The target is an FAD-binding domain-containing protein from Agrococcus.

Target sequence: MHAIVSGAGVAGLALAGRLALDGWSVDVLERAPAPRRAGYLIDFFGLGFDAADRLGVLPALRERAESYPEVRAVDATGRVRSRLPISVVEQAAGGRYLTILRPQIIEALLAALPDGVRMRWGAQIETVHDEGGRVSALLSSGERLEGDVLVGADGVRSRVRQLAWGPHERFVRPVGDLIAAAWTGDDPELAADLGGRVAMQVELDRQLVVAPLGTTGVTGFAVLRGVAERDARAAVVDMGVLGRRAVRSATEPYLDRVAQTVVEPWVRGRIVLLGDAAGAVSLLAGQGASMAIAGAERLAEELAFARHTTDVSRGLAAFEREWRPVLEREQARGRRLAGAFAPHSRIELEAQRAMWRATAIPGVAHVVARAAGGVAKGG

Starting minibinder sequence: MTAEEQKAAFNRARDSALAQLRIDIEELGFSKEEQREKVAVAQEYESVLKEWLEDYLEYEEKRKQ

Structure prediction before any mutation:
């Protein structure tokens, strides 16, 4: 059995690795010439953590994880107003929790790929066809690939979805009037001043998270309501001391509207959508990578018994039937928690600040840690 | 830790956090209506997390079948 996987993100690589372990050959197509190095910190736990453990990549993830003793809430002057020990979050998750840059998850998945996987960087799909019990993709190079399944794992702006389902505006649903920015860069002075800790600032319509990467680097992540992309830098600067310092390393930030994707159906013949292509939870949920790995595991499991083309069609239908409700509940939770990232009212902001002040109380720390992680996290 | 133990630990933490949050909000001098609204926001976040935990545990249990 052969799979064509469009996208070398978390979902595509997790699927490719799992299918190859089950005896499939896999072509993975990625438009980018190399993996991105810029990204943002995620709290990695839940279904995807368990799926990564079963895939055998958890040791590699732990080697690449960041170690921060606490998150510090700071104000516009840079003064620390409150603290959240990471041990609280780890305890709430039963030790099944990592803080890790998204690109480091991708590097771990790449490093773990079995021999049955062929990576094709700089590859772009022009057309897709589903005929005669096979599916094919014509690449921009003129090369034609054939397989038993074609998986669109190519993100919120999926090329496979565009070609086989239709234009992006039919499926992409903005969440609030929010944009997100993410970057990584060198700033030894800021890294030193952070002292190995995450700094977080939350204001009306604004959130900023800045963390050190070793002794010389920093990573930043901002969520901004009511701001055009061209104004994102100025909006971060306007947050005060931390914002003015943090933007110095933001030379090539990733900027995008915060959105979810809603697609029905996820399956057309032997073409299936996976990950953000089928149902982005959004950056606000914090669970995007976890859901990507767990969804890939589910798809691979539904395909594990396929011996013939008709078995593939049944497996794809079962995947959508079983995984869609799980993903939709996570999307709904992400929408309910949008205020935690960029509160729109003084009431929301002050409630969050009061919860942060209560973190020194052991029982309270578990609840606040779950809320302060941004989105639907468990354990 | 069993699913029942995890739910019980979550409920105890939730009840303690809400009790302390009400105390903290009251000390900040907000009106009673403002206090209720702030507590309601916190309760919504906690409800979302409880629902997540229940869904997570249900999914993992179903996988074992």
């Amino acid at each position: 059995m052969h799979a064509i996987v469009s996208g070398a993100g978390v979902a595509g690589l997790a699927l490719a690795g799992r299918l190859a372990l089950d005896g499939w050959s896999v072509d993975v197509l990625e438009r980018a010439p190399a993996p991105r190095r810029a990204g943002y910190l995620i709290d990695f736990f839940g279904l995807g953590f368990d799926a990564a453990d079963r895939l055998g990549v958890l040791p590699a993830l732990r080697e690449r994880a960041e170690s921060y003793p606490e998150v510090r809430a700071v104000d516009a002057t840079g003064r620390v107003r409150s603290r959240l020990p990471i041990s609280v979050v780890e305890q709430a998750a039963g030790g099944r929790y990592l803080t890790i840059l998204r690109p480091q998850i991708i590097e771990a998945l790449l490093a773990a790929l079995p021999d049955g996987v062929r990576m094709r960087w700089g590859a772009q799909i022009e057309t897709v066809h589903d005929e005669g019990g096979r599916v094919s993709a014509l690449l921009s190079s003129g090369e034609r690939l054939e397989g038993d399944v074609l998986v669109g794992a190519d993100g919120v702006r999926s090329r496979v979805r565009q070609l086989a389902w239709g234009p992006h505006e039919r499926f992409v649903r903005p969440v609030g009037d929010l944009i997100a920015a993410a970057w990584t860069g060198d700033d030894p002075e800021l890294a030193a001043d952070l002292g190995g800790r995450v700094a977080m600032q939350v204001e009306l319509d604004r959130q900023l998270v800045v963390a050190p990467l070793g002794t010389t680097g920093v990573t930043g992540f901002a969520v901004l309501r009511g701001v055009a992309e061209r104004d994102a830098r100025a909006a971060v600067v306007d947050m005060g001391v931390l914002g003015r310092r943090a933007v110095r390393s933001a030379t090539e930030p990733y900027l995008d509207r915060v959105a979810q994707t809603v697609v029905e159906p996820w399956v057309r013949g032997r073409i299936v959508l996976l990950g953000d292509a089928a149902g982005a939870v959004s950056l606000l949920a914090g669970q995007g990578a976890s859901m990507a790995i767990a969804g890939a595991e589910r798809l691979a499991e539904e395909l594990a018994f396929a011996r013939h083309t008709t078995d593939v069609s049944r497996g794809l239908a079962a995947f959508e039937r079983e995984w869609r409700p799980v993903l939709e509940r996570e999307q709904a939770r992400g929408r309910r928690l949008a205020g935690a990232f960029a509160p729109h009212s003084r009431i929301e902001l002050e409630a969050q600040r009061a919860m942060w002040r209560a973190t020194a109380i052991p029982g309270v720390a578990h609840v606040v840690a779950r809320a302060a992680g941004g989105v639907a996290k468990g354990g | 830790m069993t699913a029942e133990e995890q739910k019980a630990a979550f409920n105890r933490a939730r009840d303690s956090a809400l009790a302390q949050l009400r105390i903290d909000i009251e000390e900040l001098g907000f009106s009673k209506e403002e206090q209720r609204e702030k507590v309601a926001v916190a309760q919504e976040y906690e409800s979302v997390l409880k629902e997540w935990l229940e869904d997570y545990l249900e999914y993992e249990e179903k996988r074992k079948q």

Every structure and outcome described here is a computed prediction, not a laboratory measurement.

The first design introduces S47N in binder helix 2. The starting binder has no reliable pose, so S47 has no assignable contacts. The predicted outcome is improved engagement of the target, and this becomes the working design. N47 makes no persistent contact with the target, leaving the gain unexplained.

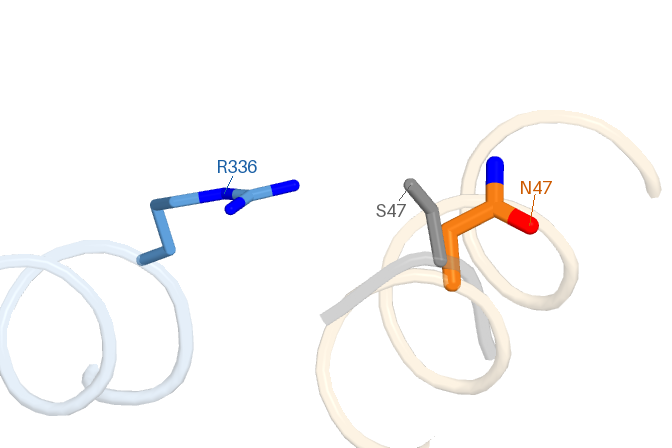
S47N is shown with target R336, with the old side chain in gray, the new one in orange and the target in blue. Throughout, dashed lines are the polar contacts of just the one model drawn; a bond that most other predictions lack is treated as absent in the text.

E46F replaces a helix 2 glutamate that only grazes target M355. When it is modeled, the stability of the complex is essentially unaffected, and the mutation is not kept. F46 lies against target M355 and A358, but the pose shifts and binder L21 and A42 lose M355, so gains and losses may cancel.

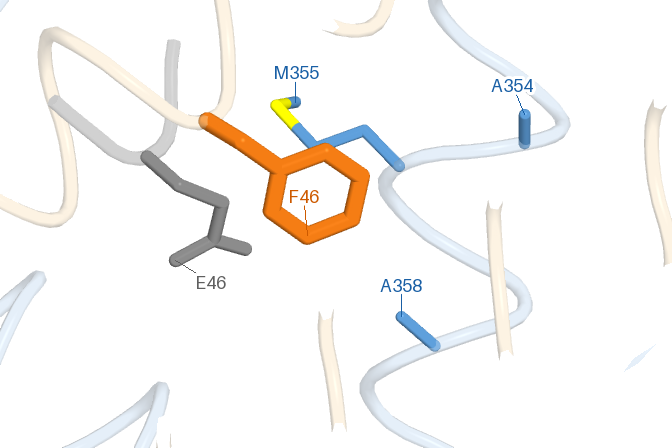
E46F is shown with target A354, M355 and A358.

Y45T changes a helix 2 tyrosine that rests against target L337, A340 and M355 and hydrogen-bonds to the A340 backbone. The mutation severely impairs predicted binding. The binder can no longer be placed reliably, probably because threonine is too short to fill this site or reach that backbone.

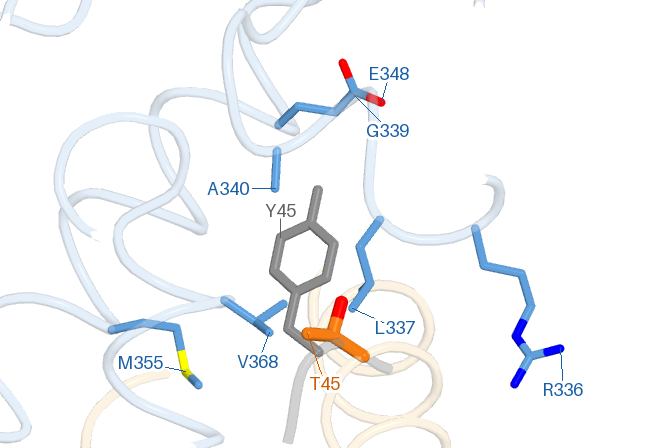
Y45T is shown with target residues including L337, A340 and M355.

V41E+D55V+E60F alters three helix 2 positions. V41 touches target E348 and A351, and D55 forms salt bridges with target R329 and R333. E60 pairs with target R54 while lying against L47 and the like-charged D50. This design is predicted to engage the target far less strongly than the working design, and it has no dependable pose. Lost salt bridges and a new negative charge near target E348 are plausible causes, but their effects cannot be separated.

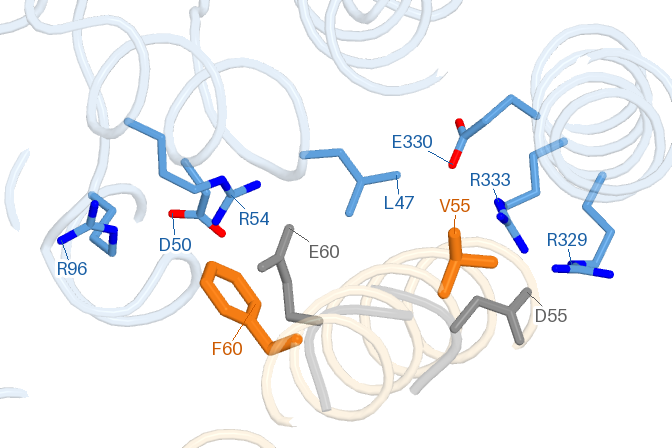
E60F and D55V are overlaid on the earlier pose, with target residues including D50, R54, R329 and R333.

V41I enlarges the valine that touches target E348 and A351. In the model, the variant behaves much like the working design and is not adopted. I41 retains both contacts and reaches target I347, apparently too small an addition to matter alone.

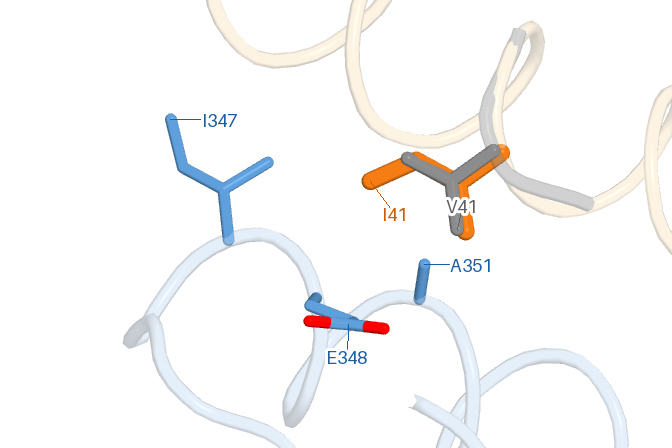
V41I is shown with target I347, E348 and A351.

I25L+K38S+V41I combines that mutation with changes to I25 in helix 1, which touches target A354, and K38 in helix 2, which touches target E350 and A351. The computed outcome is a large improvement in engagement, and all three mutations join S47N in the working design. In a shifted pose, L25 meets target E350, S38 hydrogen-bonds to the backbone of target I347, and I41 sits against target I347 and A351. Binder A13 and A17 also gain contacts with target V364 and A358, respectively. The smaller serine may let the helices settle differently, although no single mutation can be credited.

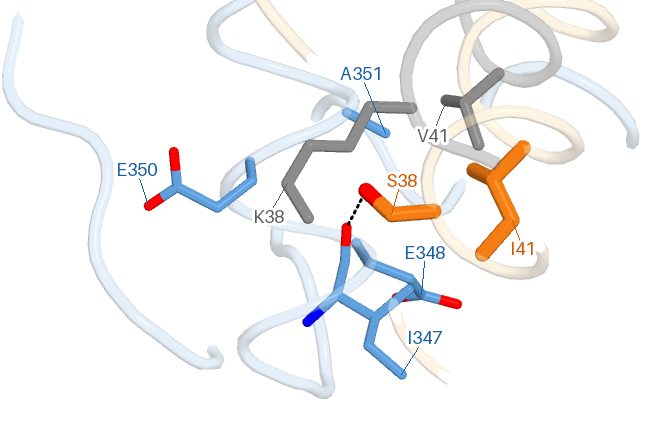
K38S and V41I are shown with target I347, E348, E350 and A351.

F10L+E46Q+Y59R spans both helices. F10 has no lasting target contact, E46 brushes target A354, M355 and A358, and Y59 rests on target L47 and hydrogen-bonds to D50. The modeled complex is strongly destabilized. R59 keeps L47 and forms a salt bridge with D50, Q46 grazes M355, and L10 remains without a steady partner. However, binder W52, L53 and Y56 lose target A371, V367 and R370, respectively, which may outweigh the new charge pair.

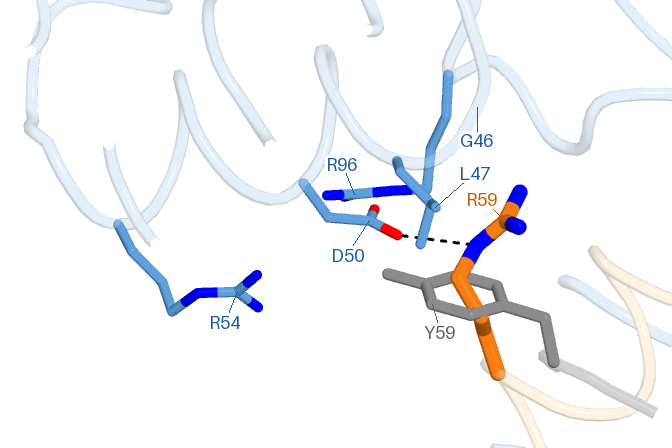
Y59R is shown with target residues including G46, L47 and D50.

E44Q+E51L+Y59E changes the same tyrosine and two helix 2 glutamates. E44 forms a salt bridge with target R336, and E51 with both R333 and R336. Together the mutations greatly impair expected binding, and no reliable pose emerges. Removing the partners of both arginines while placing an acid near target D50 probably spoils the charge match, though the share of each mutation is unknown.

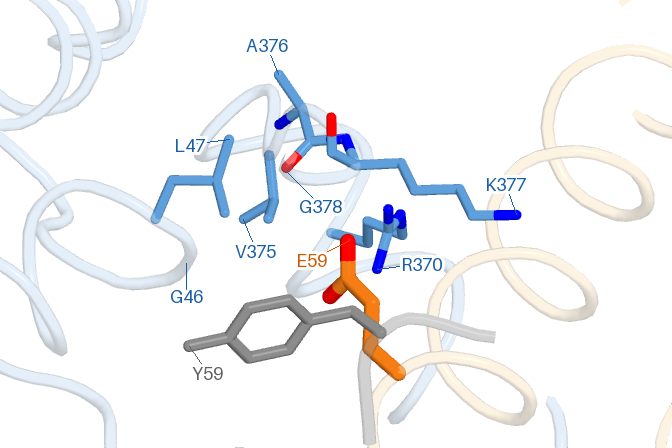
Y59E is shown with target residues including L47, R370 and K377.

Y45P replaces the tyrosine that now contacts target L337, G339, A340, A351, Q352 and M355 and still hydrogen-bonds to the A340 backbone. Predicted engagement is far weaker than for the working design. The pose shifts, and P45 touches only L337. As with threonine, losing the ring and its hydroxyl is the likely cause, and proline may also distort the helix.

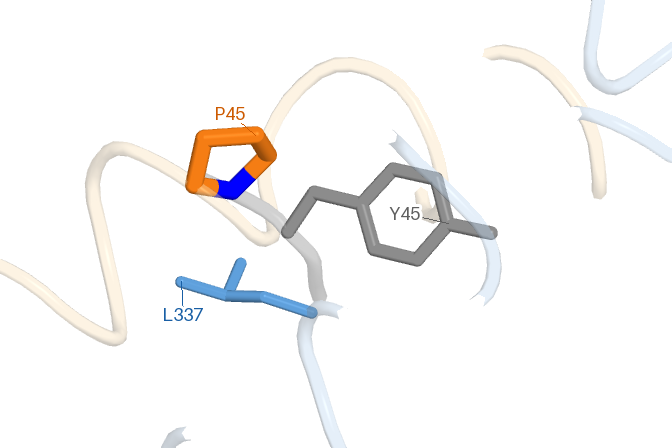
Y45P is shown with target L337, with the old binder overlaid on the new pose.

E44V changes only the glutamate paired with target R336. The variant behaves as a severely compromised binder in the prediction. V44 still touches R336 but cannot form a salt bridge, suggesting that charge matters more here than packing.

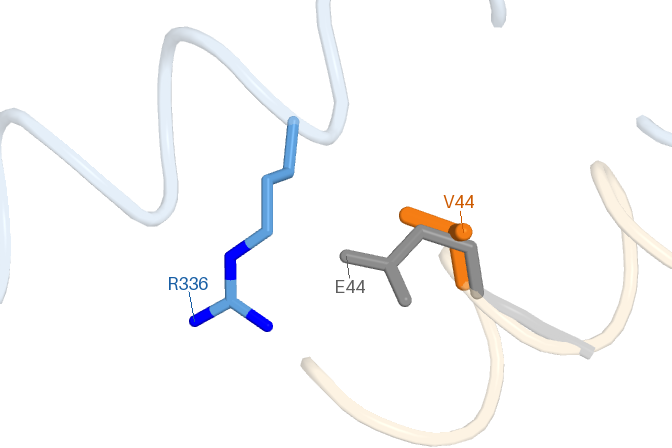
E44V is shown with target R336.

A13L enlarges a helix 1 alanine that sits against target V364. The predicted outcome is a loss of engagement. L13 reaches target V367 as well as V364, but the pose shifts: binder Y45 loses target A351, W52 loses target L337, and E51 loses its salt bridge to target R333. The added bulk seems to displace contacts along the other helix.

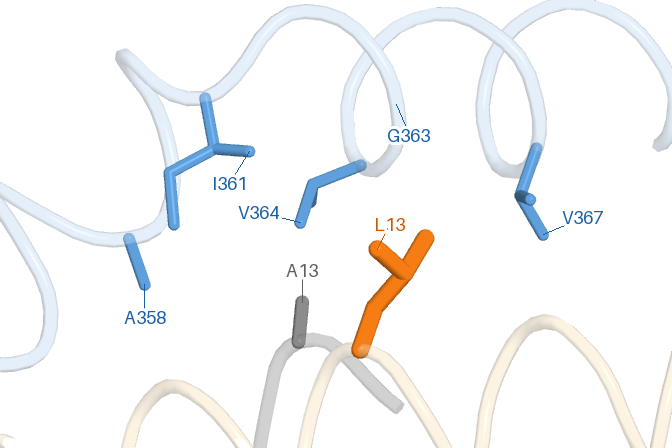
A13L is shown with target residues including I361, V364 and V367.

E44G removes the side chain that pairs with target R336. When it is modeled, the complex is destabilized. G44 hardly reaches R336, and binder E60 loses a salt bridge with target R96. Both glycine and valine point to a need for negative charge here, although the contacts do not explain why valine costs more.

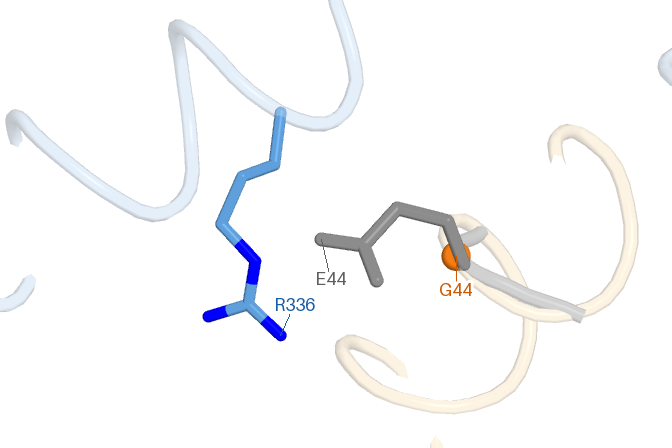
E44G is shown with target R336.

E46F returns, now on the working design carrying S47N+I25L+K38S+V41I, where E46 only skims target A354, M355 and A358. Here it improves predicted binding and is kept. F46 again lies against M355 and A358, this time without moving the binder or sacrificing other contacts. The pose established by I25L+K38S+V41I probably accommodates the ring on this nonpolar patch, which would explain why the same mutation is neutral in the earlier background.

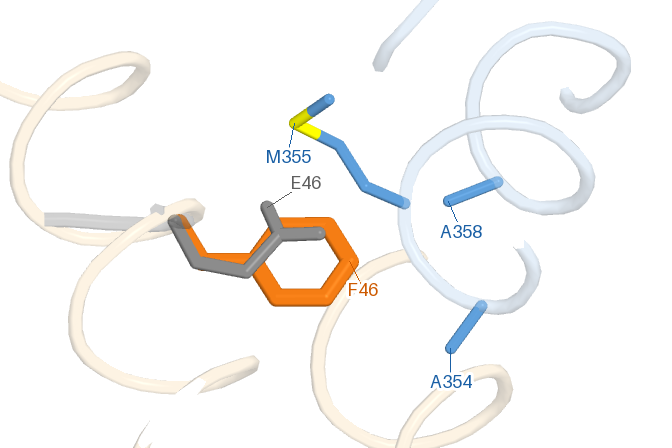
E46F is shown in this background with target A354, M355 and A358.

The best design overall is I25L+K38S+V41I+E46F+S47N, which has a confidently modeled interface and is predicted to bind far better than the start.

Final sequence: MTAEEQKAAFNRARDSALAQLRIDLEELGFSKEEQRESVAIAQEYFNVLKEWLEDYLEYEEKRKQ

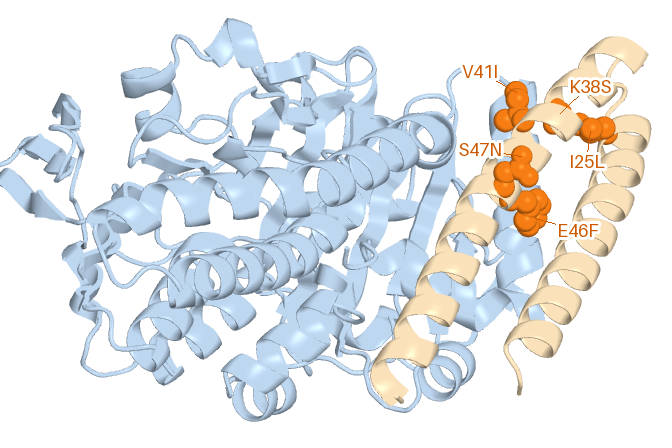
The final complex is shown with the target in pale blue, the binder in pale orange and the side chains that differ from the start as orange spheres.

The predictions favor a binder anchored through helix 2, with tyrosine at 45 to fill the site around target L337, A340 and M355, and glutamate at 44 to pair with target R336. They also favor L25, S38 and I41 as a set near target I347, E350 and A351 and, with that set present, phenylalanine at 46 against target M355 and A358. Asparagine is preferred to serine at binder position 47 for no evident contact reason. Retaining binder E51 opposite target R333 and R336, and Y59 against target L47 and D50, is supported only by combined mutations. The changes to avoid are shortening binder Y45, removing the charge of E44 and adding bulk at A13, where an extra local contact comes with losses elsewhere in the interface.